Engineer: The target is an orphan protein from Pseudoalteromonas.

Target sequence: MRILIVAAVIIAAYLGYQHFDNQTRQNAFNTLLETIDVQPINQFELKQSLNTQVEARCQAIGTDETNLEKMEECLNLIHTYQDECELQIFRLAPVEFDNGSEAIDYGKRYQKCVLSNQFAYLVDTKTI

Starting minibinder: SLIEEVVSLVRRIYRLVAEGEGHDEEISRLLIEIIELFLREQRENGMPPQRGQFVMINVYKGMQRVAAGESDDAVADDVERVIRRVLHQ

Predicted starting complex, target first:
Amino acid sequence: MRILIVAAVIIAAYLGYQHFDNQTRQNAFNTLLETIDVQPINQFELKQSLNTQVEARCQAIGTDETNLEKMEECLNLIHTYQDECELQIFRLAPVEFDNGSEAIDYGKRYQKCVLSNQFAYLVDTKTI
Amino acid sequence: SLIEEVVSLVRRIYRLVAEGEGHDEEISRLLIEIIELFLREQRENGMPPQRGQFVMINVYKGMQRVAAGESDDAVADDVERVIRRVLHQ
């Protein structure tokens, strides 16, 4: 009996940590954008935050075991097209971004590039 | 391999649960050890966190079954099938 309670606490802490971490990562790009008024955003930082955000949103598809395959399909698209989309979208991008609208435009284009129409709903139009 | 390590730890946990009280600290340590393996796999090899989460939920359900009197070996066999499915994709 007591060990089941202790185990439940351990596992709940693990699950809660993972949930909070995923929620944070799902907004990595949007959170980074909030700093643009304080300092320019390095192109590398921008790309890193975009990759973090789209991966976390794919991961969030896996809410239960029946959705794991769909989650993996989403992640495979990102990993397959990541290099190509970075080169294509950021070819003429500035080294640093100091304009929020410009950073948002590149971010939307990148996210749409790595995701298919099936996963286009993961592109966050609300916070842009 | 990750799968074999996790299965081994799970079988040890169920054996200890079946032995009854007095093993709480060791069972807790083994659960934490499995979690640490998953966090390491996430960090080093990019394993999606959801795989570890589903495994741990099923490990807990298995603990409930063993504590209720089911055979630790039979429960471990069932949970091993889940582990192999989830961690292989």

All structures and binding effects here are computed predictions, not laboratory measurements.

What does D24->N + I35->G + F38->N do in the binder's second helix?

Analyst: Predicted affinity decreases, so the starting design remains the current lead. Neutral N24 still touches target I3 but loses the salt bridge to R2. Glycine at 35 gives up most of the packing against target Y14, and new contacts, including N38 against that ring, apparently fail to compensate.

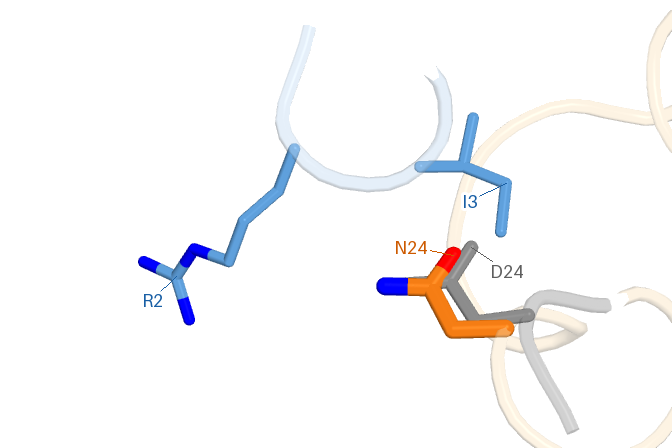
Binder edit D24->N near target R2 and I3, with the old side chain gray, the new one orange and target residues blue. These views use one predicted model apiece and draw its polar contacts as dashes; the discussion ignores those that don't recur across predictions.

Engineer: What about L39->I + Q42->I + Q50->Y?

Analyst: This variant is expected to hurt binding. Binder residue 39 shifts from target Y14 to Y17, and I42 cannot hydrogen-bond to target Q18. In the third helix, Y50 trades a hydrogen bond to the target's Q59 backbone for one to E72. Binder F54 and I57 also lose contacts, suggesting a disturbed fit nearby.

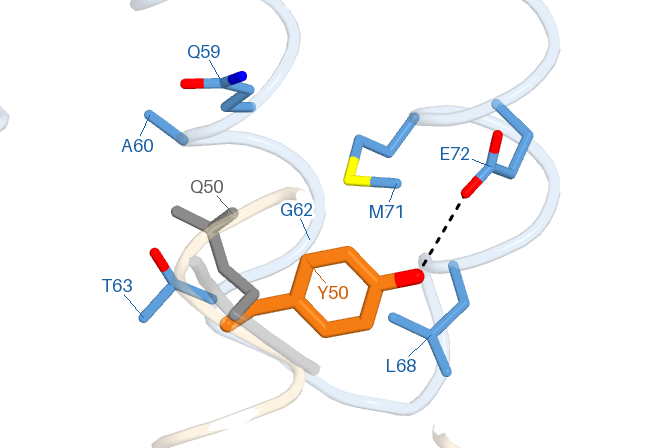
Binder edit Q50->Y among target Q59, G62, L68, M71 and E72.

Engineer: How does Q42->L + Q53->N + Y60->M fare?

Analyst: The modelled interface improves, and this becomes the current lead. In the third helix, M60 covers the same target residues as tyrosine, L4, A7, A8 and I11, while N53 stays against target L15 and Q18. Hydrogen bonds to target Q18 and the L4 backbone disappear. Flexible methionine may suit that nonpolar patch better, though no edit is isolated.

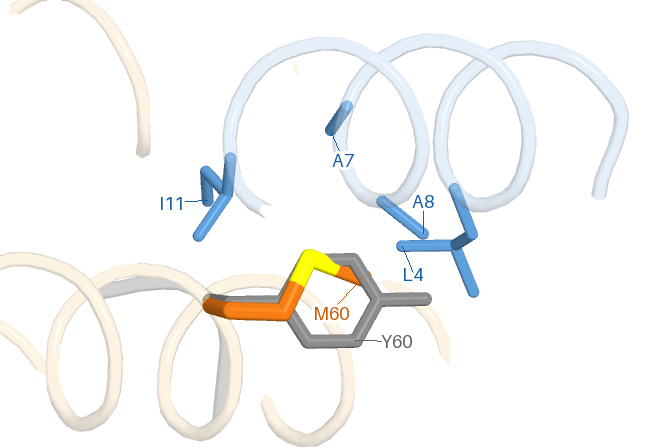
Binder edit Y60->M beside target L4, A7, A8 and I11.

Engineer: From that lead, what happens with I32->F + M56->I + M60->F?

Analyst: Predicted affinity is essentially unchanged, so the edits are not kept. Binder F32 makes fuller contact with target I10, I56 still meets target I11 and Y14, and F60 covers methionine's patch. This face of the target helix seems to accept several hydrophobic shapes.

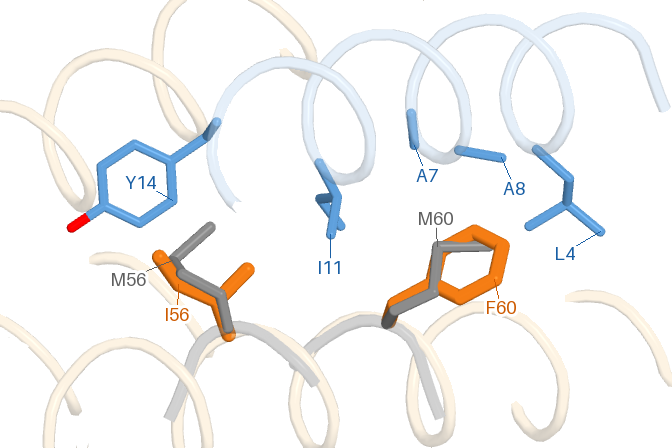
Binder edits M60->F + M56->I with target L4, A7, A8, I11 and Y14.

Engineer: And L42->Q + N53->Q + F54->H?

Analyst: Predicted affinity increases, making this the current lead. Two edits restore the starting glutamines, and Q42 regains its hydrogen bond to target Q18. In the third helix, F54 only rests against target E65, whereas H54 touches E65 and L68 and hydrogen-bonds to the target backbone at G62 and T63. A ring with polar nitrogens plausibly suits the backbone exposed where this target helix ends.

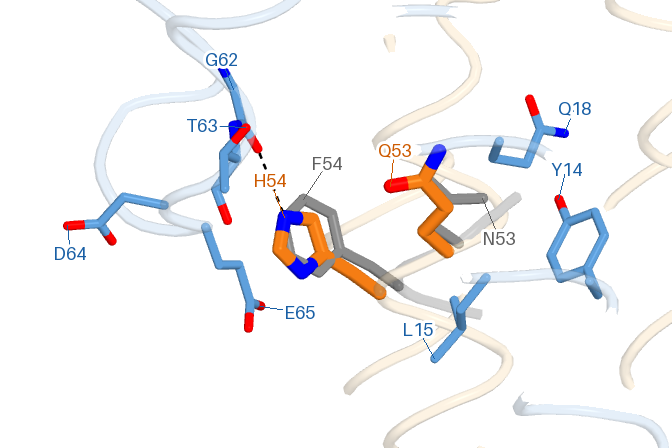
Binder edits F54->H + N53->Q with target L15, Q18, G62, T63 and E65.

Engineer: What comes of I27->W + Q42->Y + G52->I?

Analyst: The modelled interface deteriorates sharply. In the current lead, I27 touches target I3, Q42 bonds to target Q18, and G52 grazes target Y14. All three replacements are larger, so crowding is possible, but the binder cannot be placed reliably enough to tell.

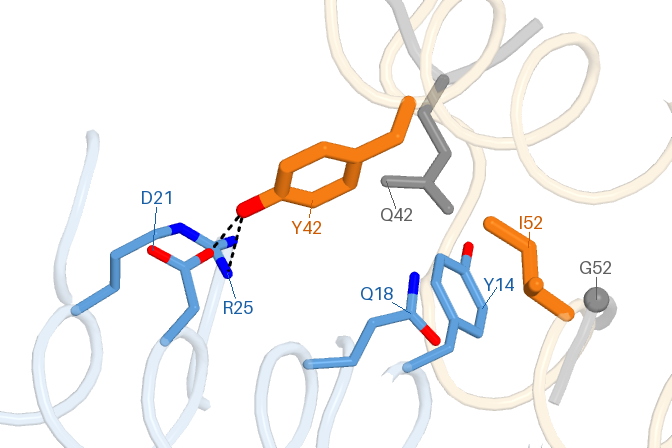
Binder edits Q42->Y + G52->I near target Y14, Q18, D21 and R25.

Engineer: How about Q42->A + Q64->A + A67->D?

Analyst: Predicted binding holds about level, and the current lead stays. A42 loses the hydrogen bond to target Q18, and A64 nearly lets go of target L4. Late in the third helix, D67 keeps its contact with L4 and bonds to the target's M1 backbone. Gains and losses may cancel, or these contacts may matter little.

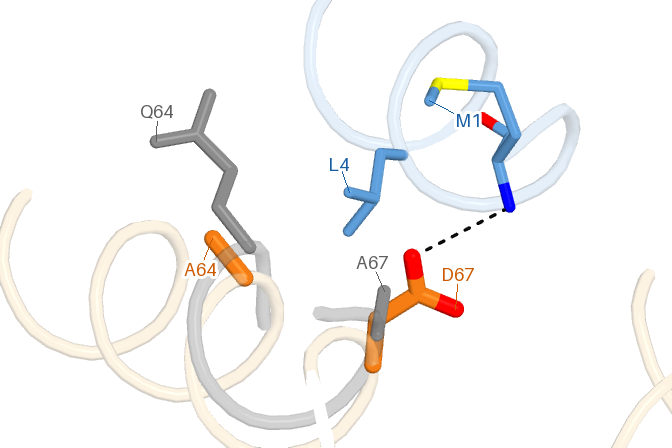
Binder edits A67->D + Q64->A beside target M1 and L4.

Engineer: What does R51->K + M56->Y + A67->S do in the third helix?

Analyst: It is predicted to impair binding. K51 keeps the salt bridge to target E72 but lacks arginine's packing against it. Y56 still meets target I11 and Y14, and S67 still meets target L4. Arginine's broad, flat tip may fit better, but such similar contacts leave the cause unclear.

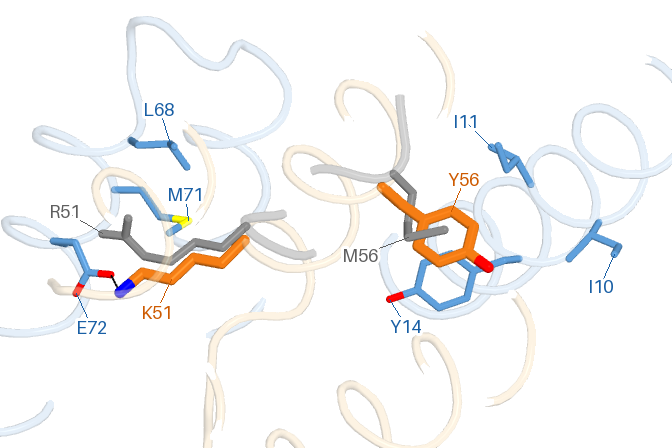
Binder edits M56->Y + R51->K with target I11, Y14, M71 and E72.

Engineer: What is the result of L31->K + N58->E + R85->M?

Analyst: Predicted affinity decreases steeply. No dependable bound arrangement emerges, so only the old contacts offer clues. Lysine puts a charge where L31 meets nonpolar target A7. E58 adds an acid near target E65, just as M85 removes the fourth helix's salt bridge to it. Charge burial and repulsion are both plausible.

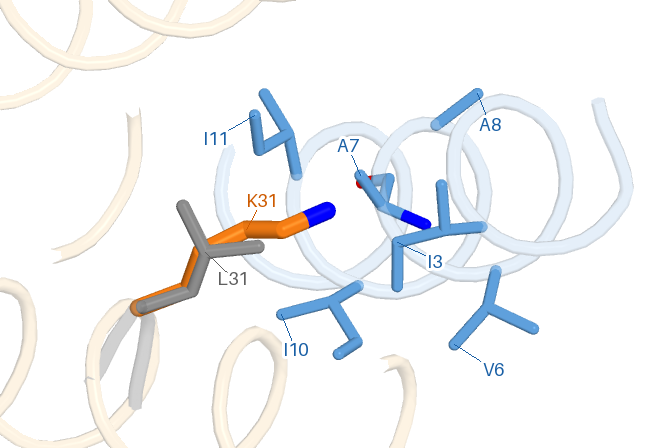
Binder edit L31->K, laid onto the earlier design's pose, near target I3, V6, A7 and I10.

Engineer: And Q53->N + H54->R + A67->P?

Analyst: That combination is expected to hurt binding. R54 forms a salt bridge with target E65, but histidine's backbone hydrogen bonds vanish, as does binder R85's bridge to E65. Proline at 67 pulls back from target L4 and may strain its own helix. N53 keeps glutamine's partners.

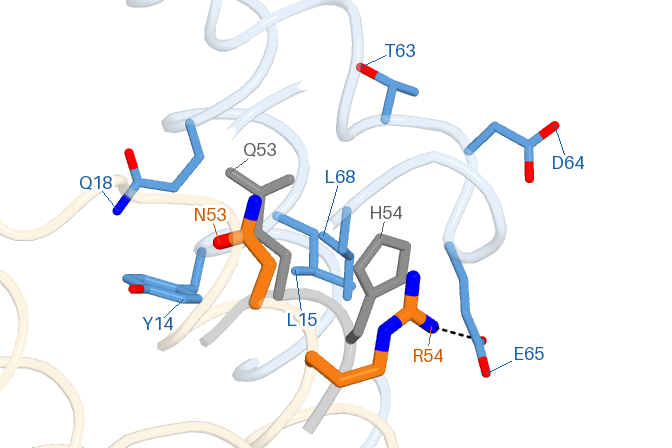
Binder edits H54->R + Q53->N with target L15, Q18, T63, E65 and L68.

Engineer: Where does F38->Y + Q50->E + N58->L land?

Analyst: It is predicted to impair binding severely. Binder residue 38 remains marginal to target Y14, and 58 loses a faint contact with target E65. E50 still lies against target Q59, G62 and M71, but without the hydrogen bond to Q59's backbone. Glutamate has glutamine's shape yet cannot donate to a backbone carbonyl, which may explain the drop.

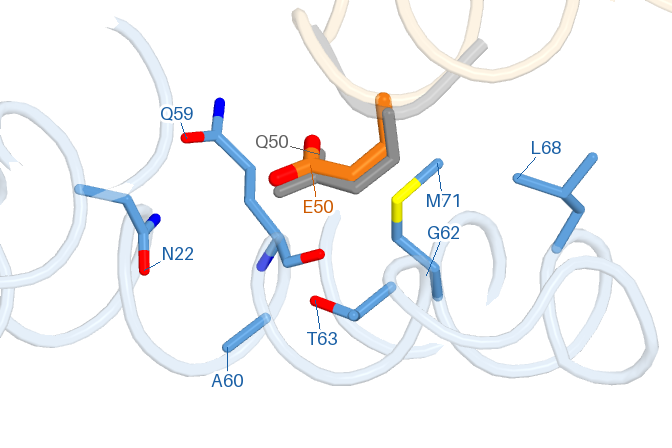
Binder edit Q50->E among target Q59, A60, G62 and M71.

Engineer: What about I35->V + Q53->M + R85->L?

Analyst: The modelled interface is about as good as before, so the current lead stands. V35 retains target Y14, and M53 retains target L15 and Q18. L85 gives up the salt bridge to target E65, which is either dispensable or offset by new packing from binder I32, F38 and P49.

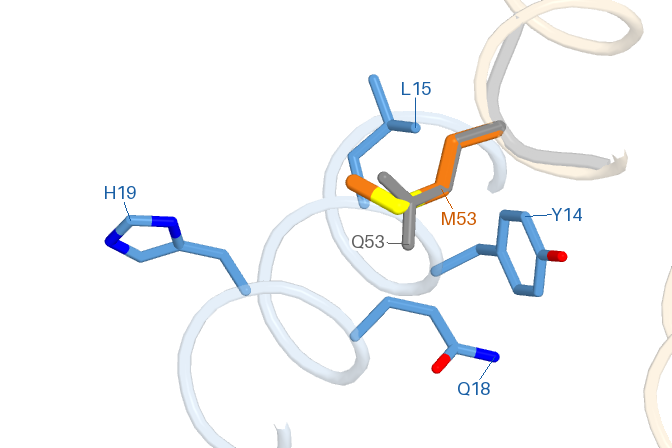
Binder edit Q53->M beside target Y14, L15, Q18 and H19.

Engineer: How does P49->T + R51->V + A67->S compare?

Analyst: Predicted affinity decreases. At the start of the third helix, residue 49 moves from target Q59 to Q18. Short, neutral V51 loses the salt bridge to target E72 and only brushes M71, while S67 stays on target L4. The lost charge pair is a plausible cause, even though binder D24 regains its bridge to target R2.

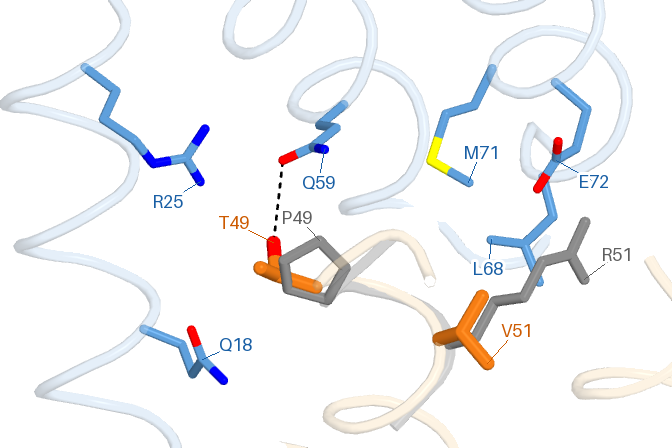
Binder edits P49->T + R51->V with target Q18, Q59, M71 and E72.

Engineer: What happens with R51->Y + H54->F + M60->Y?

Analyst: The modelled interface deteriorates. Y51 lies against target L68, M71 and E72, replacing the salt bridge with a hydrogen bond. F54 touches target T63, D64, E65 and L68 but cannot make histidine's backbone bonds, and Y60 recovers its bond to the target's L4 backbone. Added aromatic contact apparently does not repay what is lost.

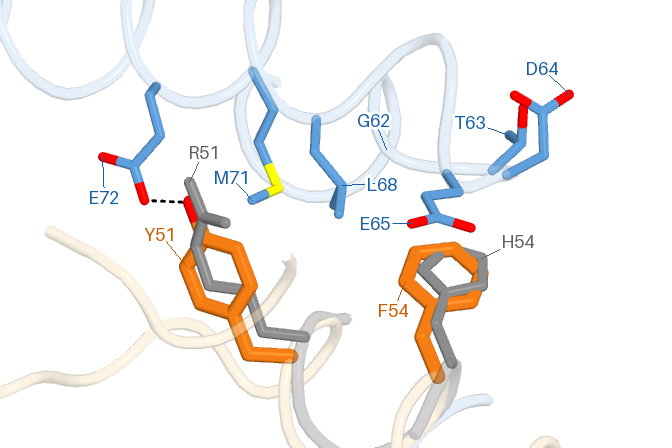
Binder edits H54->F + R51->Y with target T63, D64, E65, L68, M71 and E72.

Engineer: And I32->M + P48->H + Q53->V?

Analyst: These edits are expected to hurt binding. M32 gains contact with target I10, V53 keeps target L15 and Q18, and H48, in the loop before the third helix, keeps target M71 and L75. However, binder Q50 loses its packing against target Q59 and bonds to T63. Proline's rigidity may help position that glutamine.

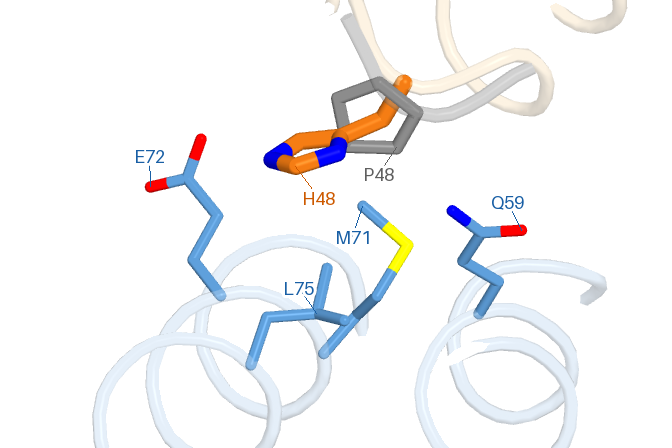
Binder edit P48->H near target Q59, M71, E72 and L75.

Engineer: What does I35->G + G52->I + I57->W give?

Analyst: A large decrease in predicted affinity. The binder's placement is too uncertain to read new contacts. Glycine removes a side chain that meets target Y14 and may loosen the second helix, while I52 and W57 add bulk near target Y14 and L15. I35->G and G52->I each appear in an earlier losing variant, but never alone.

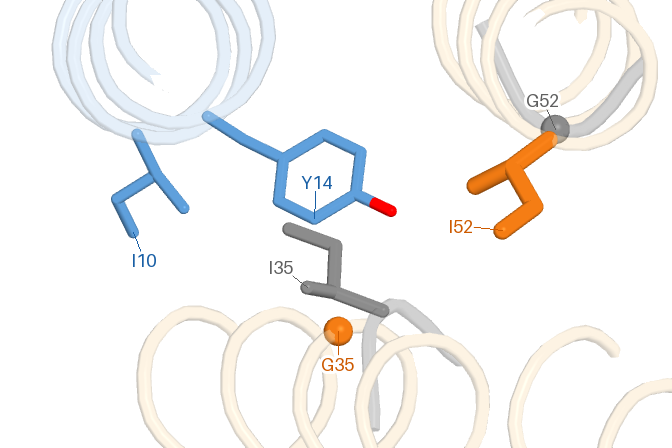
Binder edits I35->G + G52->I near target I10 and Y14.

Engineer: How does I32->V + F38->M + Q50->N fare?

Analyst: It is predicted to impair binding greatly. Binder residues 32 and 38 still only skim target I10 and Y14. The shorter N50 loses target Q59 and bonds to the G62 backbone instead, suggesting that reach matters as well as the amide. Both this and the Q50->E variant also replace F38, so effects within the binder may contribute.

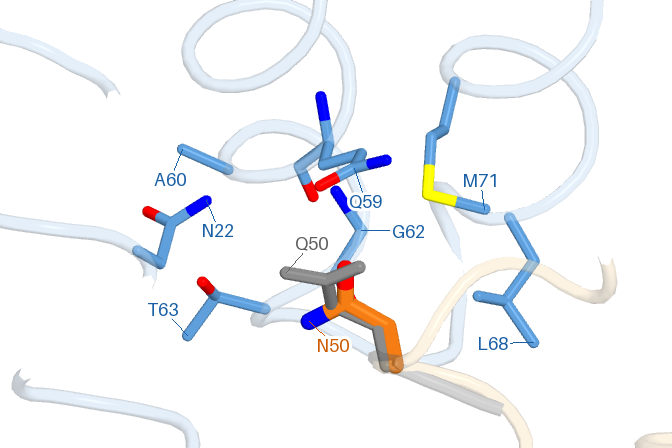
Binder edit Q50->N among target Q59, G62, T63 and M71.

Engineer: Which design is best overall?

Analyst: The current lead, whose predicted binding is far better than the starting design's. Because the edits at 42 and 53 are reversed, the gain belongs jointly to F54->H + Y60->M.

Final sequence: SLIEEVVSLVRRIYRLVAEGEGHDEEISRLLIEIIELFLREQRENGMPPQRGQHVMINVMKGMQRVAAGESDDAVADDVERVIRRVLHQ

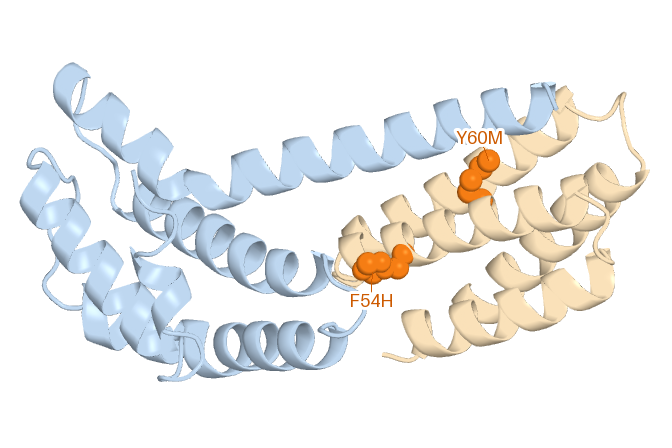
The final complex, with the target pale blue, the binder pale orange and the side chains changed by F54->H + Y60->M as orange spheres.

Engineer: What does this target want from a binder?

Analyst: The predictions favor hydrophobic cover along the target helix from I3 to L15, supplied by binder I27, L31, I35, M56, I57, M60 and M63. Some variety fits here, since variants with V35, or I56 and F60, hold level.

Around target Q59 to L75, they favor more specific chemistry from the binder: histidine at 54 to bond with the G62 and T63 backbone, glutamine at 50 to reach the Q59 backbone, arginine at 51 to pair with E72, and proline at 48 against M71 and L75. The polar contacts of binder Q42 and R85 look more negotiable.

As the edits come in groups, the cautions are inferences. The predictions favor leaving binder Q50, R51 and H54 intact, and avoiding glycine at 35, bulk at 52, charge against the hydrophobic helix and an acid beside target E65.